Shaping a nanobody against a Maribacter STAS/SEC14 protein

The target is a STAS/SEC14 domain-containing protein from Maribacter, and the sequence used here may be one domain of it.

Target sequence: MPVELTPRLQKDHLKIVLTGQRTLGQEGQEGIRIWTEITRLCEASNMNQILVRSKIEGRIPPSSMFEVAEAIDKLSFGKDFKIAGVGSNQIEYANLTFFENCASRLNYKIKLFLSESEALKWLLKKSH

The site centers on the target's helix from Thr36 to Ser45, with the Pro7 to Leu9 strand on one side and Lys74 and Leu75 on the other. The binder is a 121-residue nanobody, numbered sequentially along its chain rather than by an antibody scheme.

Starting nanobody: QVQLVESGGGSVQAGGSLRLSCAASGVIFSRYGMGWFRQAPGKQREFVAAIRRDGSGAYYADSVKGRFTITRDNAKNTMYLQMDSLKPEDTAVYYCNAFTLRIGEPLEEYWGQGTQVTVSS

Predicted structure:
Amino acid sequence: MPVELTPRLQKDHLKIVLTGQRTLGQEGQEGIRIWTEITRLCEASNMNQILVRSKIEGRIPPSSMFEVAEAIDKLSFGKDFKIAGVGSNQIEYANLTFFENCASRLNYKIKLFLSESEALKWLLKKSH
Amino acid sequence: QVQLVESGGGSVQAGGSLRLSCAASGVIFSRYGMGWFRQAPGKQREFVAAIRRDGSGAYYADSVKGRFTITRDNAKNTMYLQMDSLKPEDTAVYYCNAFTLRIGEPLEEYWGQGTQVTVSS
């Protein structure tokens, strides 16, 4: 079961659910494909607040995760994208933590959460 | 019945230009985001470019930035890909894609049959 992306547009955010198993030796390419798709869906829906719930199984090498973060940067998200991540298993939570560190260095607003409700609270927090 | 029909493919020498068109029918075109994907033999299909349903923004794969331009004409139900400074690496079948998200609904997505682009050195 390869990695699959299921989008659901909400009133004030784009919800993405990721499922499936990482393909050994293609983890970076899969990640780049997924984030390219997220970019396309955000542009098509004019949405810059993204909730990502990851239920993906399998490890991703740190070098591949760095490739994913660089590819996101090259997509020129010149927008104020705000991304809340929720990991559904221990391995994916660790993967998301490493990704959060990589993406934060590239000046993206990304934060990892243990629960969807806390993720949404942070994601939808308004400024005065 | 939703149909997407690509045209404008063909053979060209490196450094040349082509313009692809994608004509849509069976949909309210202005309600759909549009995009181009390509697939070379033995490779996975890859993203090329996408454009918002109102034409207000576009984005591109890094490998085509500065060379390709995606546009749309909602009055003619047609999307275009202007491909300049073509390289042999651009050789692929190019697919038109239409998609939309509605609140609370799954992704609605359609694909064309593809048009061949061949770039010779």
């Amino acid at each position: 079961m390869p990695v699959e992306l299921t989008p659901r547009l909400q009133k004030d955010h784009l919800k993405i659910v990721l499922t499936g198993q990482r393909t050994l030796g293609q983890e970076g390419q899969e990640g780049i494909r997924i984030w390219t798709e997220i970019t396309r869906l955000c542009e098509a829906s004019n949405m810059n607040q993204i909730l990502v719930r990851s239920k993906i199984e399998g490890r991703i090498p740190p070098s591949s995760m760095f490739e994913v973060a660089e590819a996101i940067d090259k997509l020129s998200f010149g927008k104020d994208f705000k991304i809340a991540g929720v990991g559904s298993n221990q391995i994916e939570y660790a993967n998301l933590t490493f990704f959060e560190n990589c993406a934060s260095r590239l000046n993206y607003k990304i934060k990892l959460f243990l629960s969807e409700s806390e993720a949404l609270k942070w994601l939808l927090k308004k400024s005065h | 019945q939703v149909q997407l029909v690509e045209s404008g493919g063909g053979s060209v020498q490196a450094g040349g230009s082509l313009r692809l068109s994608c004509a849509a029918s069976g949909v309210i075109f202005s309600r759909y985001g549009m995009g181009w994907f390509r697939q070379a033999p033995g490779k996975q299909r890859e993203f090329v470019a996408a454009i918002r349903r109102d034409g207000s923004g576009a984005y591109y794969a890094d490998s085509v930035k500065g060379r390709f331009t995606i546009t749309r004409d909602n009055a003619k139900n047609t999307m275009y890909l202007q491909m300049d400074s073509l390289k042999p690496e651009d050789t692929a079948v190019y697919y038109c894609n239409a998609f939309t998200l509605r609140i609370g609904e799954p992704l609605e997505e359609y694909w064309g049959q593809g048009t061949q682009v061949t770039v010779s050195s």

All structures and changes in binding described here are computer predictions, with none measured in the lab. Each candidate is built from and compared with the parent, the best design up to that point.

What happens with Y59L and G104D together? The binder's Tyr59, in CDR2, rests against the target's Thr39, Arg40 and Glu43 and hydrogen-bonds to the Arg40 backbone. Gly104, in CDR3, makes a backbone hydrogen bond with the target's Leu9. The candidate is predicted to bind better and becomes the parent. Leu59 touches Thr39, Arg40 and Leu75, while Asp104 keeps the backbone bond and hydrogen-bonds to Gln10, which the binder's Ile103 stops touching. Either the hydrophobic contact or the added polar bond could be responsible.

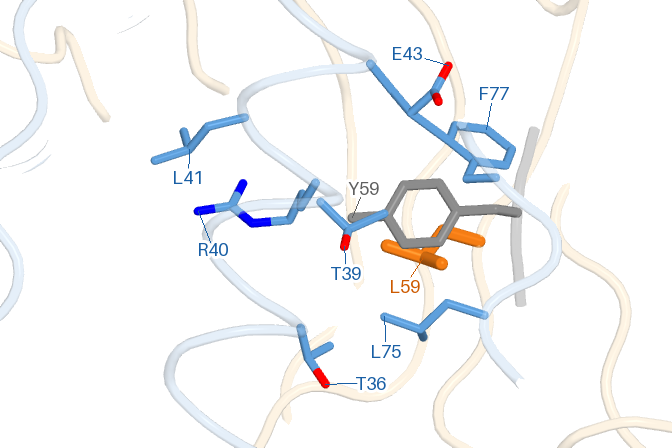
Y59L near the target's Thr39, Arg40, Glu43 and Leu75, with the old side chain gray, the new one orange and target residues blue. The close-ups each come from a single predicted structure, whose polar contacts are dashed; the discussion ignores those that don't recur across predictions.

How do A58T and E105G fare? The binder's Ala58, in CDR2, has no stable target contact, and Glu105, in CDR3, only grazes the target's Arg8. This candidate ranks lower, so the parent stays. Thr58 also lacks a stable contact, and Gly105 brushes Pro7 and Arg8. The contacts explain little, though glycine may loosen the loop.

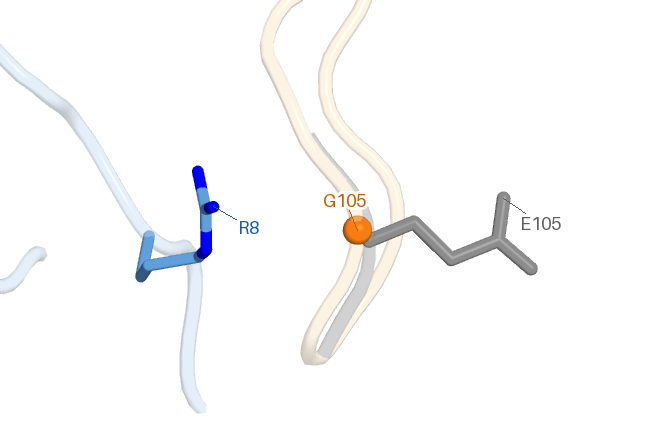
E105G beside the target's Arg8.

What about L59Y with E105L? The binder's Leu59 lies against the target's Thr39, Arg40 and Leu75, and Glu105 skims Arg8. Predicted binding is worse, and the pair is dropped. The restored tyrosine touches only Glu43, and Leu105 stays at the fringe of Arg8. Leucine may fit position 59 better, but losing glutamate near a positive arginine could also matter.

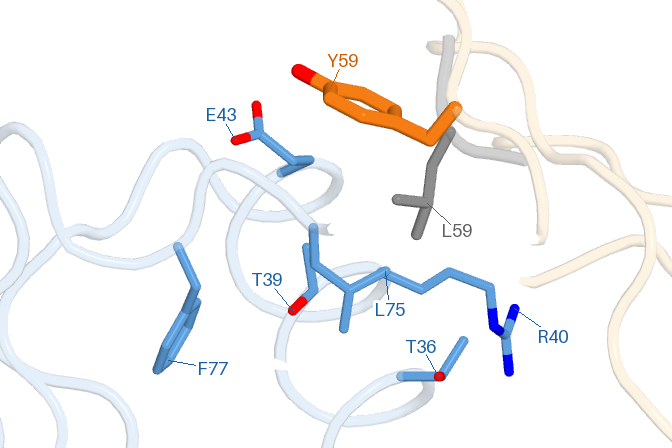
L59Y with the target's Thr39, Arg40, Glu43 and Leu75.

What do A50V and L107F do? The binder's Ala50, in CDR2, touches the target's Arg40, and Leu107, in CDR3, lightly contacts Pro7 and Leu41. The candidate ranks far lower and is set aside. Val50 still meets Arg40 and Phe107 presses more fully on Pro7 and Leu41, but Leu59 loses Arg40 and Asp104 loses its bond to Gln10. Either the branched valine or the bulky ring may nudge the binder out of place.

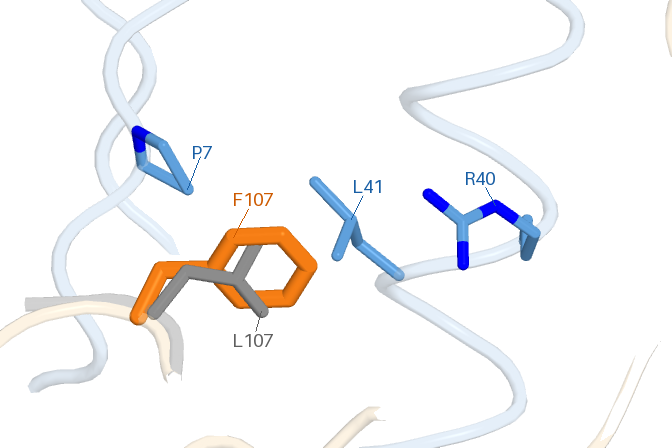
L107F with the target's Pro7, Arg40 and Leu41.

Where do R52F and I103G lead? The binder's Arg52, in CDR2, forms a salt bridge with the target's Glu43, and Ile103, in CDR3, leans on Leu9. This pair is predicted to bind far worse and is discarded. No reliable pose emerges. Removing a charge pair and a hydrophobic contact could each be costly, and their effects cannot be separated.

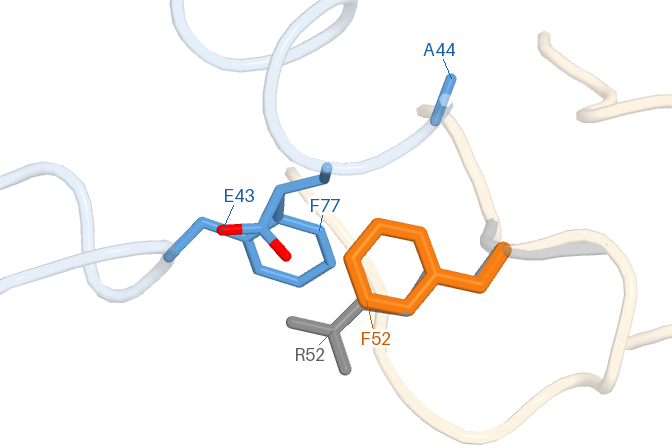
R52F overlaid on the parent's pose, near the target's Glu43, Ala44 and Phe77.

What follows from R102P alone? The binder's Arg102, in CDR3, makes only glancing contact with the target's Leu9. The candidate ranks higher and is the new parent. Pro102 is just as peripheral, while Ile103 regains Gln10 and Asp104 loses its hydrogen bond to that residue. These contacts do not clearly explain the gain. Proline restricts the backbone, so it may hold the loop in a shape that suits the target's strand.

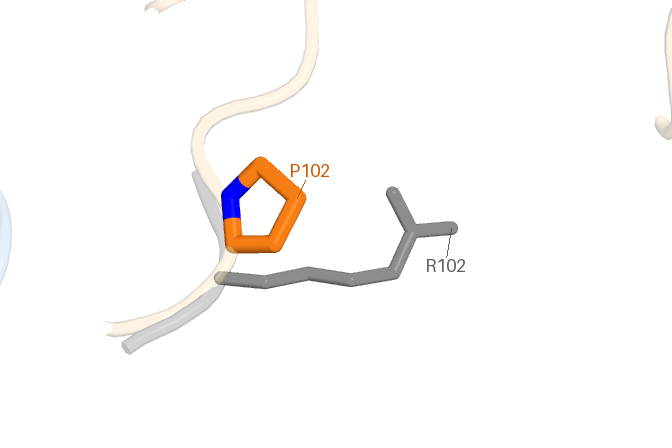
R102P, with no target residue close enough to be drawn.

How does the parent respond to L59D and F99W? The binder's Leu59 sits against the target's Thr39 and Arg40, and Phe99, in CDR3, covers Arg40, Leu41 and Ala44. The candidate ranks far lower, and neither substitution is kept. Its placement is too uncertain to read contacts from. Aspartate may be unwelcome near the target's negative Glu43, or tryptophan may be too large for the space along the helix.

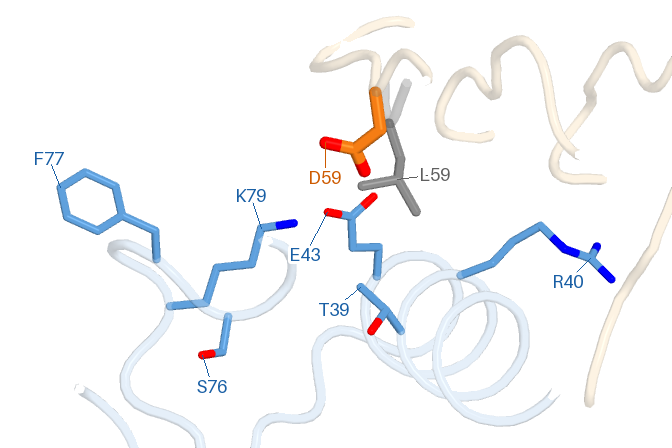
L59D near the target's Thr39, Arg40 and Glu43.

What is the effect of E109Y? The binder's Glu109, in CDR3, forms a salt bridge with the target's Arg40 but also lies near the like-charged Glu37. Binding is predicted to be far worse, so glutamate stays. Tyr109 touches and hydrogen-bonds to Glu37. Elsewhere the binder's Arg53 bonds to the Ala44 backbone and Leu107 meets Leu41, while Arg52 loses its bond to the Glu43 backbone and Leu59 loses Arg40. The salt bridge seems to be worth more than relief from the repulsion.

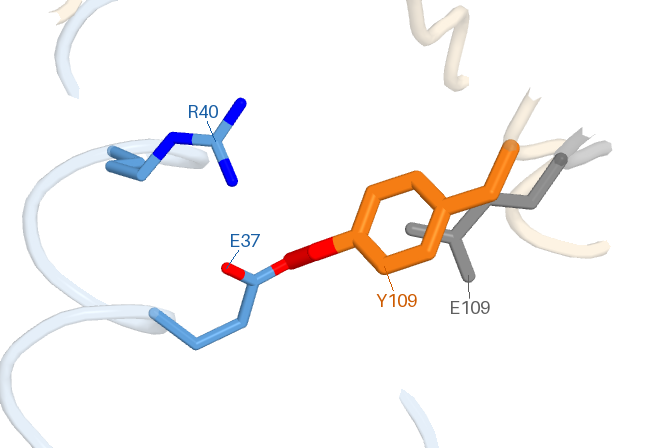
E109Y with the target's Glu37 and Arg40.

What does L101S do? The binder's Leu101, in CDR3, nestles against the target's Pro7 and Leu9. The candidate ranks far below the parent and is dropped. It has no dependable pose. A small polar serine probably cannot fill the hydrophobic space that leucine occupies.

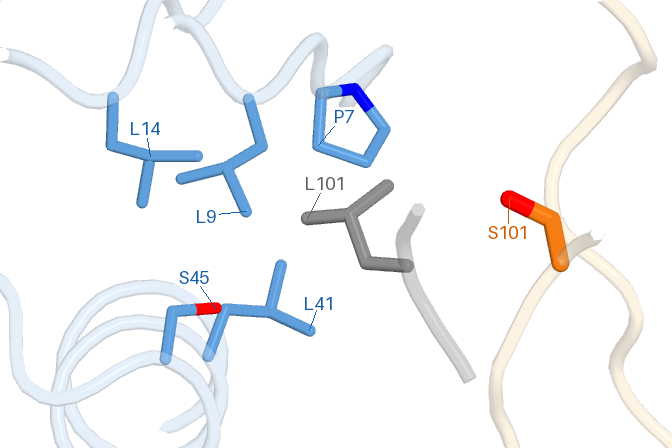
L101S overlaid on the parent's pose, near the target's Pro7, Leu9, Leu14 and Leu41.

How do R52K and P106Y compare with the parent? The binder's Arg52 lies against the target's Glu43, forming a salt bridge and a hydrogen bond to its backbone. Pro106, in CDR3, touches Arg8. The pair is predicted to bind worse and is not carried forward. Lys52 lacks the salt bridge but keeps the other Glu43 contacts and bonds to Asn46. Tyr106 touches Thr6 and Arg8, Asp104 gains a backbone hydrogen bond to Arg8, and Ile103 loses Gln10. The cost could lie in the missing bridge or in losing proline's stiffness.

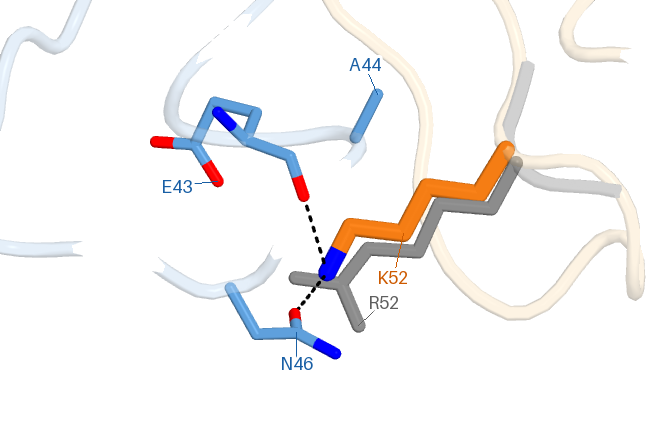
R52K with the target's Glu43, Ala44 and Asn46.

And L101F? The binder's Leu101 again starts against the target's Pro7 and Leu9. This candidate ranks far lower, leaving leucine in place. Phe101 reaches Pro7, Arg8, Leu9, Leu14 and Leu41, and the binder's Leu107 also meets Leu41. Touching more does not ensure a better fit, and the flat, rigid ring may be the wrong shape for this space.

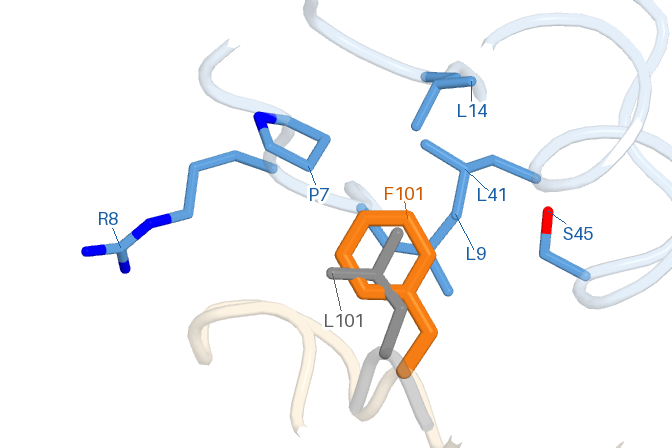
L101F among the target's Pro7, Arg8, Leu9, Leu14 and Leu41.

What comes of A50M? The binder's Ala50 touches only the target's Arg40. Predicted binding is better, and this candidate takes over as parent. Met50 extends across Arg40, Glu43 and Ala44, while Leu59 gains Glu43 and Asp104 recovers its bond to Gln10. A long, flexible side chain probably fills space along the helix that alanine leaves empty and the shorter valine cannot reach.

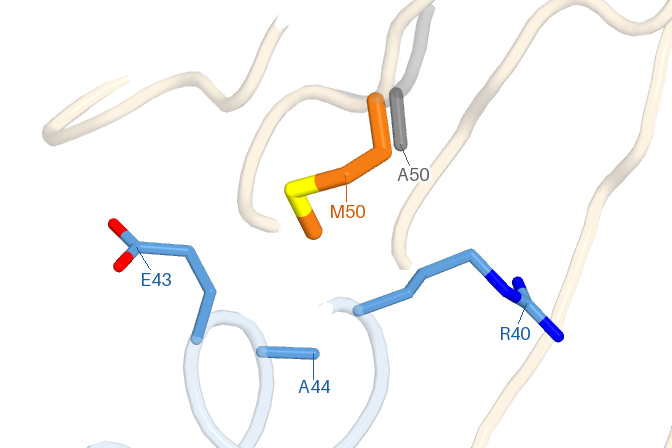
A50M with the target's Arg40, Glu43 and Ala44.

What does R52K do on its own? The binder's Arg52 has its salt bridge and backbone bond with the target's Glu43, but also sits near the positive Lys79. The candidate ranks about level with the parent, which is retained. Lys52 hydrogen-bonds to Asn46 instead. The salt bridge thus appears dispensable when another polar contact replaces it. That casts suspicion on P106Y in the earlier pair, although the parent has since changed.

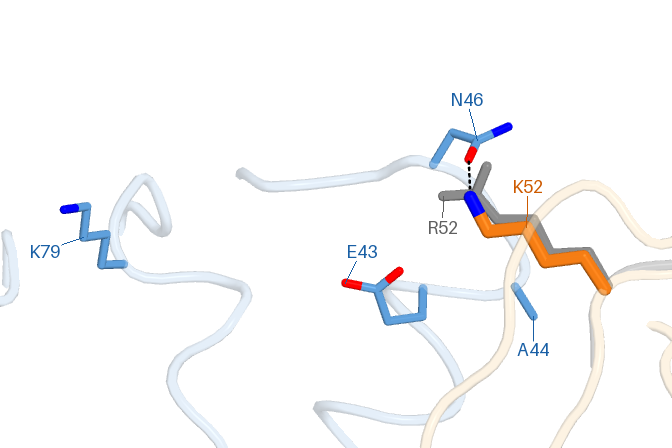
R52K with the target's Glu43, Asn46 and Lys79.

How does L101M fare? In this parent, the binder's Leu101 contacts the target's Pro7, Leu9 and Leu41. The candidate is predicted to bind far worse and is set aside. Met101 keeps Pro7 and Leu9 but trades Leu41 for Ala44 and Ser45, with a backbone hydrogen bond to Ala44. The pose shifts: Met50 moves from Glu43 and Ala44 to Thr39 and Phe77, Arg52 settles against Glu43, and the framework's Phe47 loses Arg40. Leucine's particular shape may help keep the binder aligned.

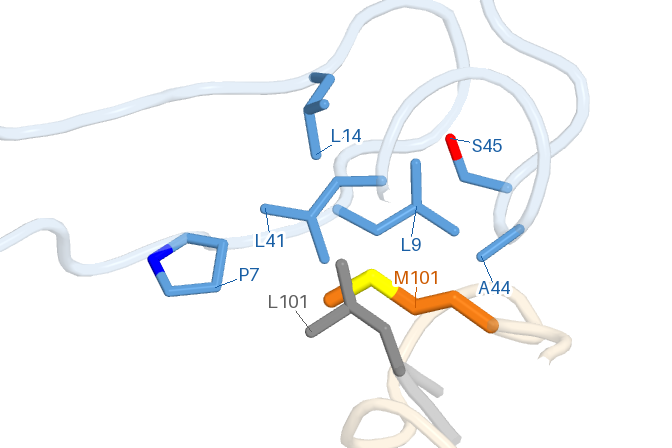
L101M among the target's Pro7, Leu9, Leu41, Ala44 and Ser45.

What happens when N97M joins L101I? In the binder's CDR3, Asn97 hydrogen-bonds to the target's Arg40, and Leu101 touches Pro7, Leu9 and Leu41. The candidate ranks far lower, and the parent stands. No trustworthy pose is found. Methionine cannot reproduce asparagine's bond, and isoleucine branches closer to the backbone than leucine, so either could be at fault.

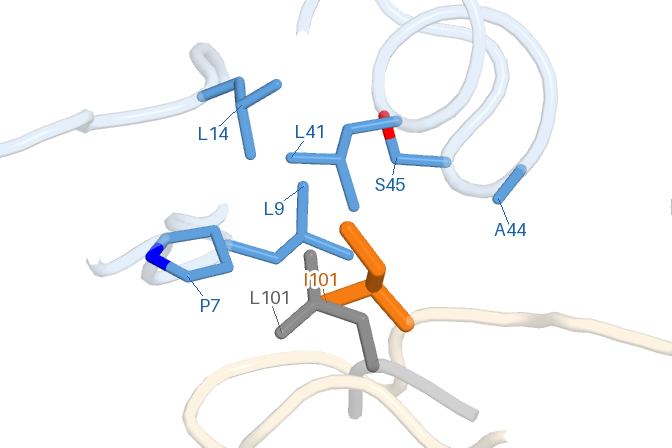
L101I near the target's Pro7, Leu9, Leu14 and Leu41.

What about F99Q with I103D? The binder's Phe99 lies over the target's Arg40, Leu41 and Ala44, and Ile103 touches Leu9 and Gln10. Predicted binding is far worse, and both substitutions are dropped. The binder cannot be placed with confidence. Both put polar groups where hydrophobic side chains meet the target, a plausible cause, though neither is tested alone.

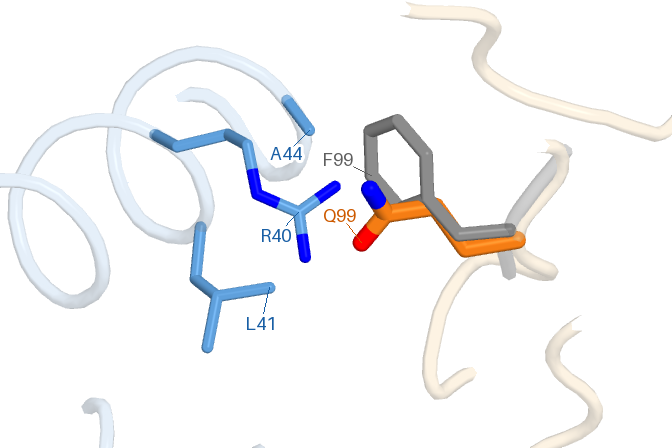
F99Q overlaid on the parent's pose, near the target's Arg40, Leu41 and Ala44.

The best design overall carries A50M, Y59L, R102P and G104D. It ranks far higher than the starting nanobody, and its interface is predicted with confidence.

Final nanobody: QVQLVESGGGSVQAGGSLRLSCAASGVIFSRYGMGWFRQAPGKQREFVAMIRRDGSGALYADSVKGRFTITRDNAKNTMYLQMDSLKPEDTAVYYCNAFTLPIDEPLEEYWGQGTQVTVSS

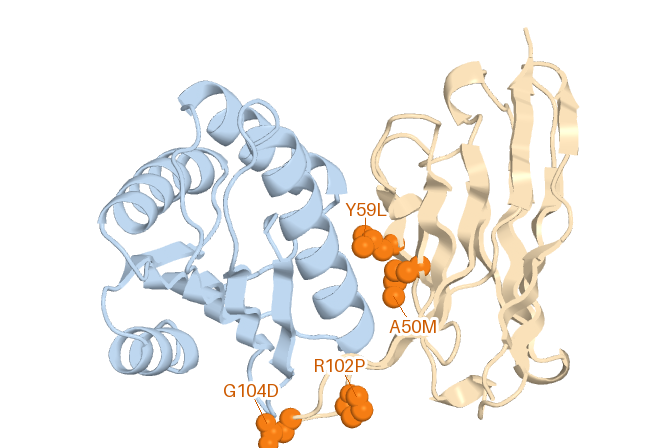
The whole final complex, with the target pale blue, the binder pale orange and side chains that differ from the start as orange spheres.

The predictions favor a binder that surrounds the target's Arg40. The binder's Phe37, Phe47, Met50, Leu59 and Phe99 supply nonpolar contact there, Asn97 a hydrogen bond and Glu109 a negative charge. Position 50 benefits from methionine's reach along the helix, and position 52 accepts arginine or lysine near the target's Glu43 and Asn46.

Along the target's strand, they favor leucine at binder position 101, against Pro7, Leu9 and Leu41, and proline at 102, probably for loop shape. The hydrophobic Ile103 and the backbone bond from Asp104 to Leu9 complete this edge. Support for Leu59, Asn97, Phe99, Ile103 and Asp104 is less direct, since they change only in pairs.

The predictions argue against replacing Leu101, even with another hydrophobic residue, and against trading Glu109's charge for tyrosine. More tentatively, they discourage polar side chains in place of the hydrophobic ones at 59, 99 and 103, and bulky rings at 106 and 107 that add contact without evidence of a better fit.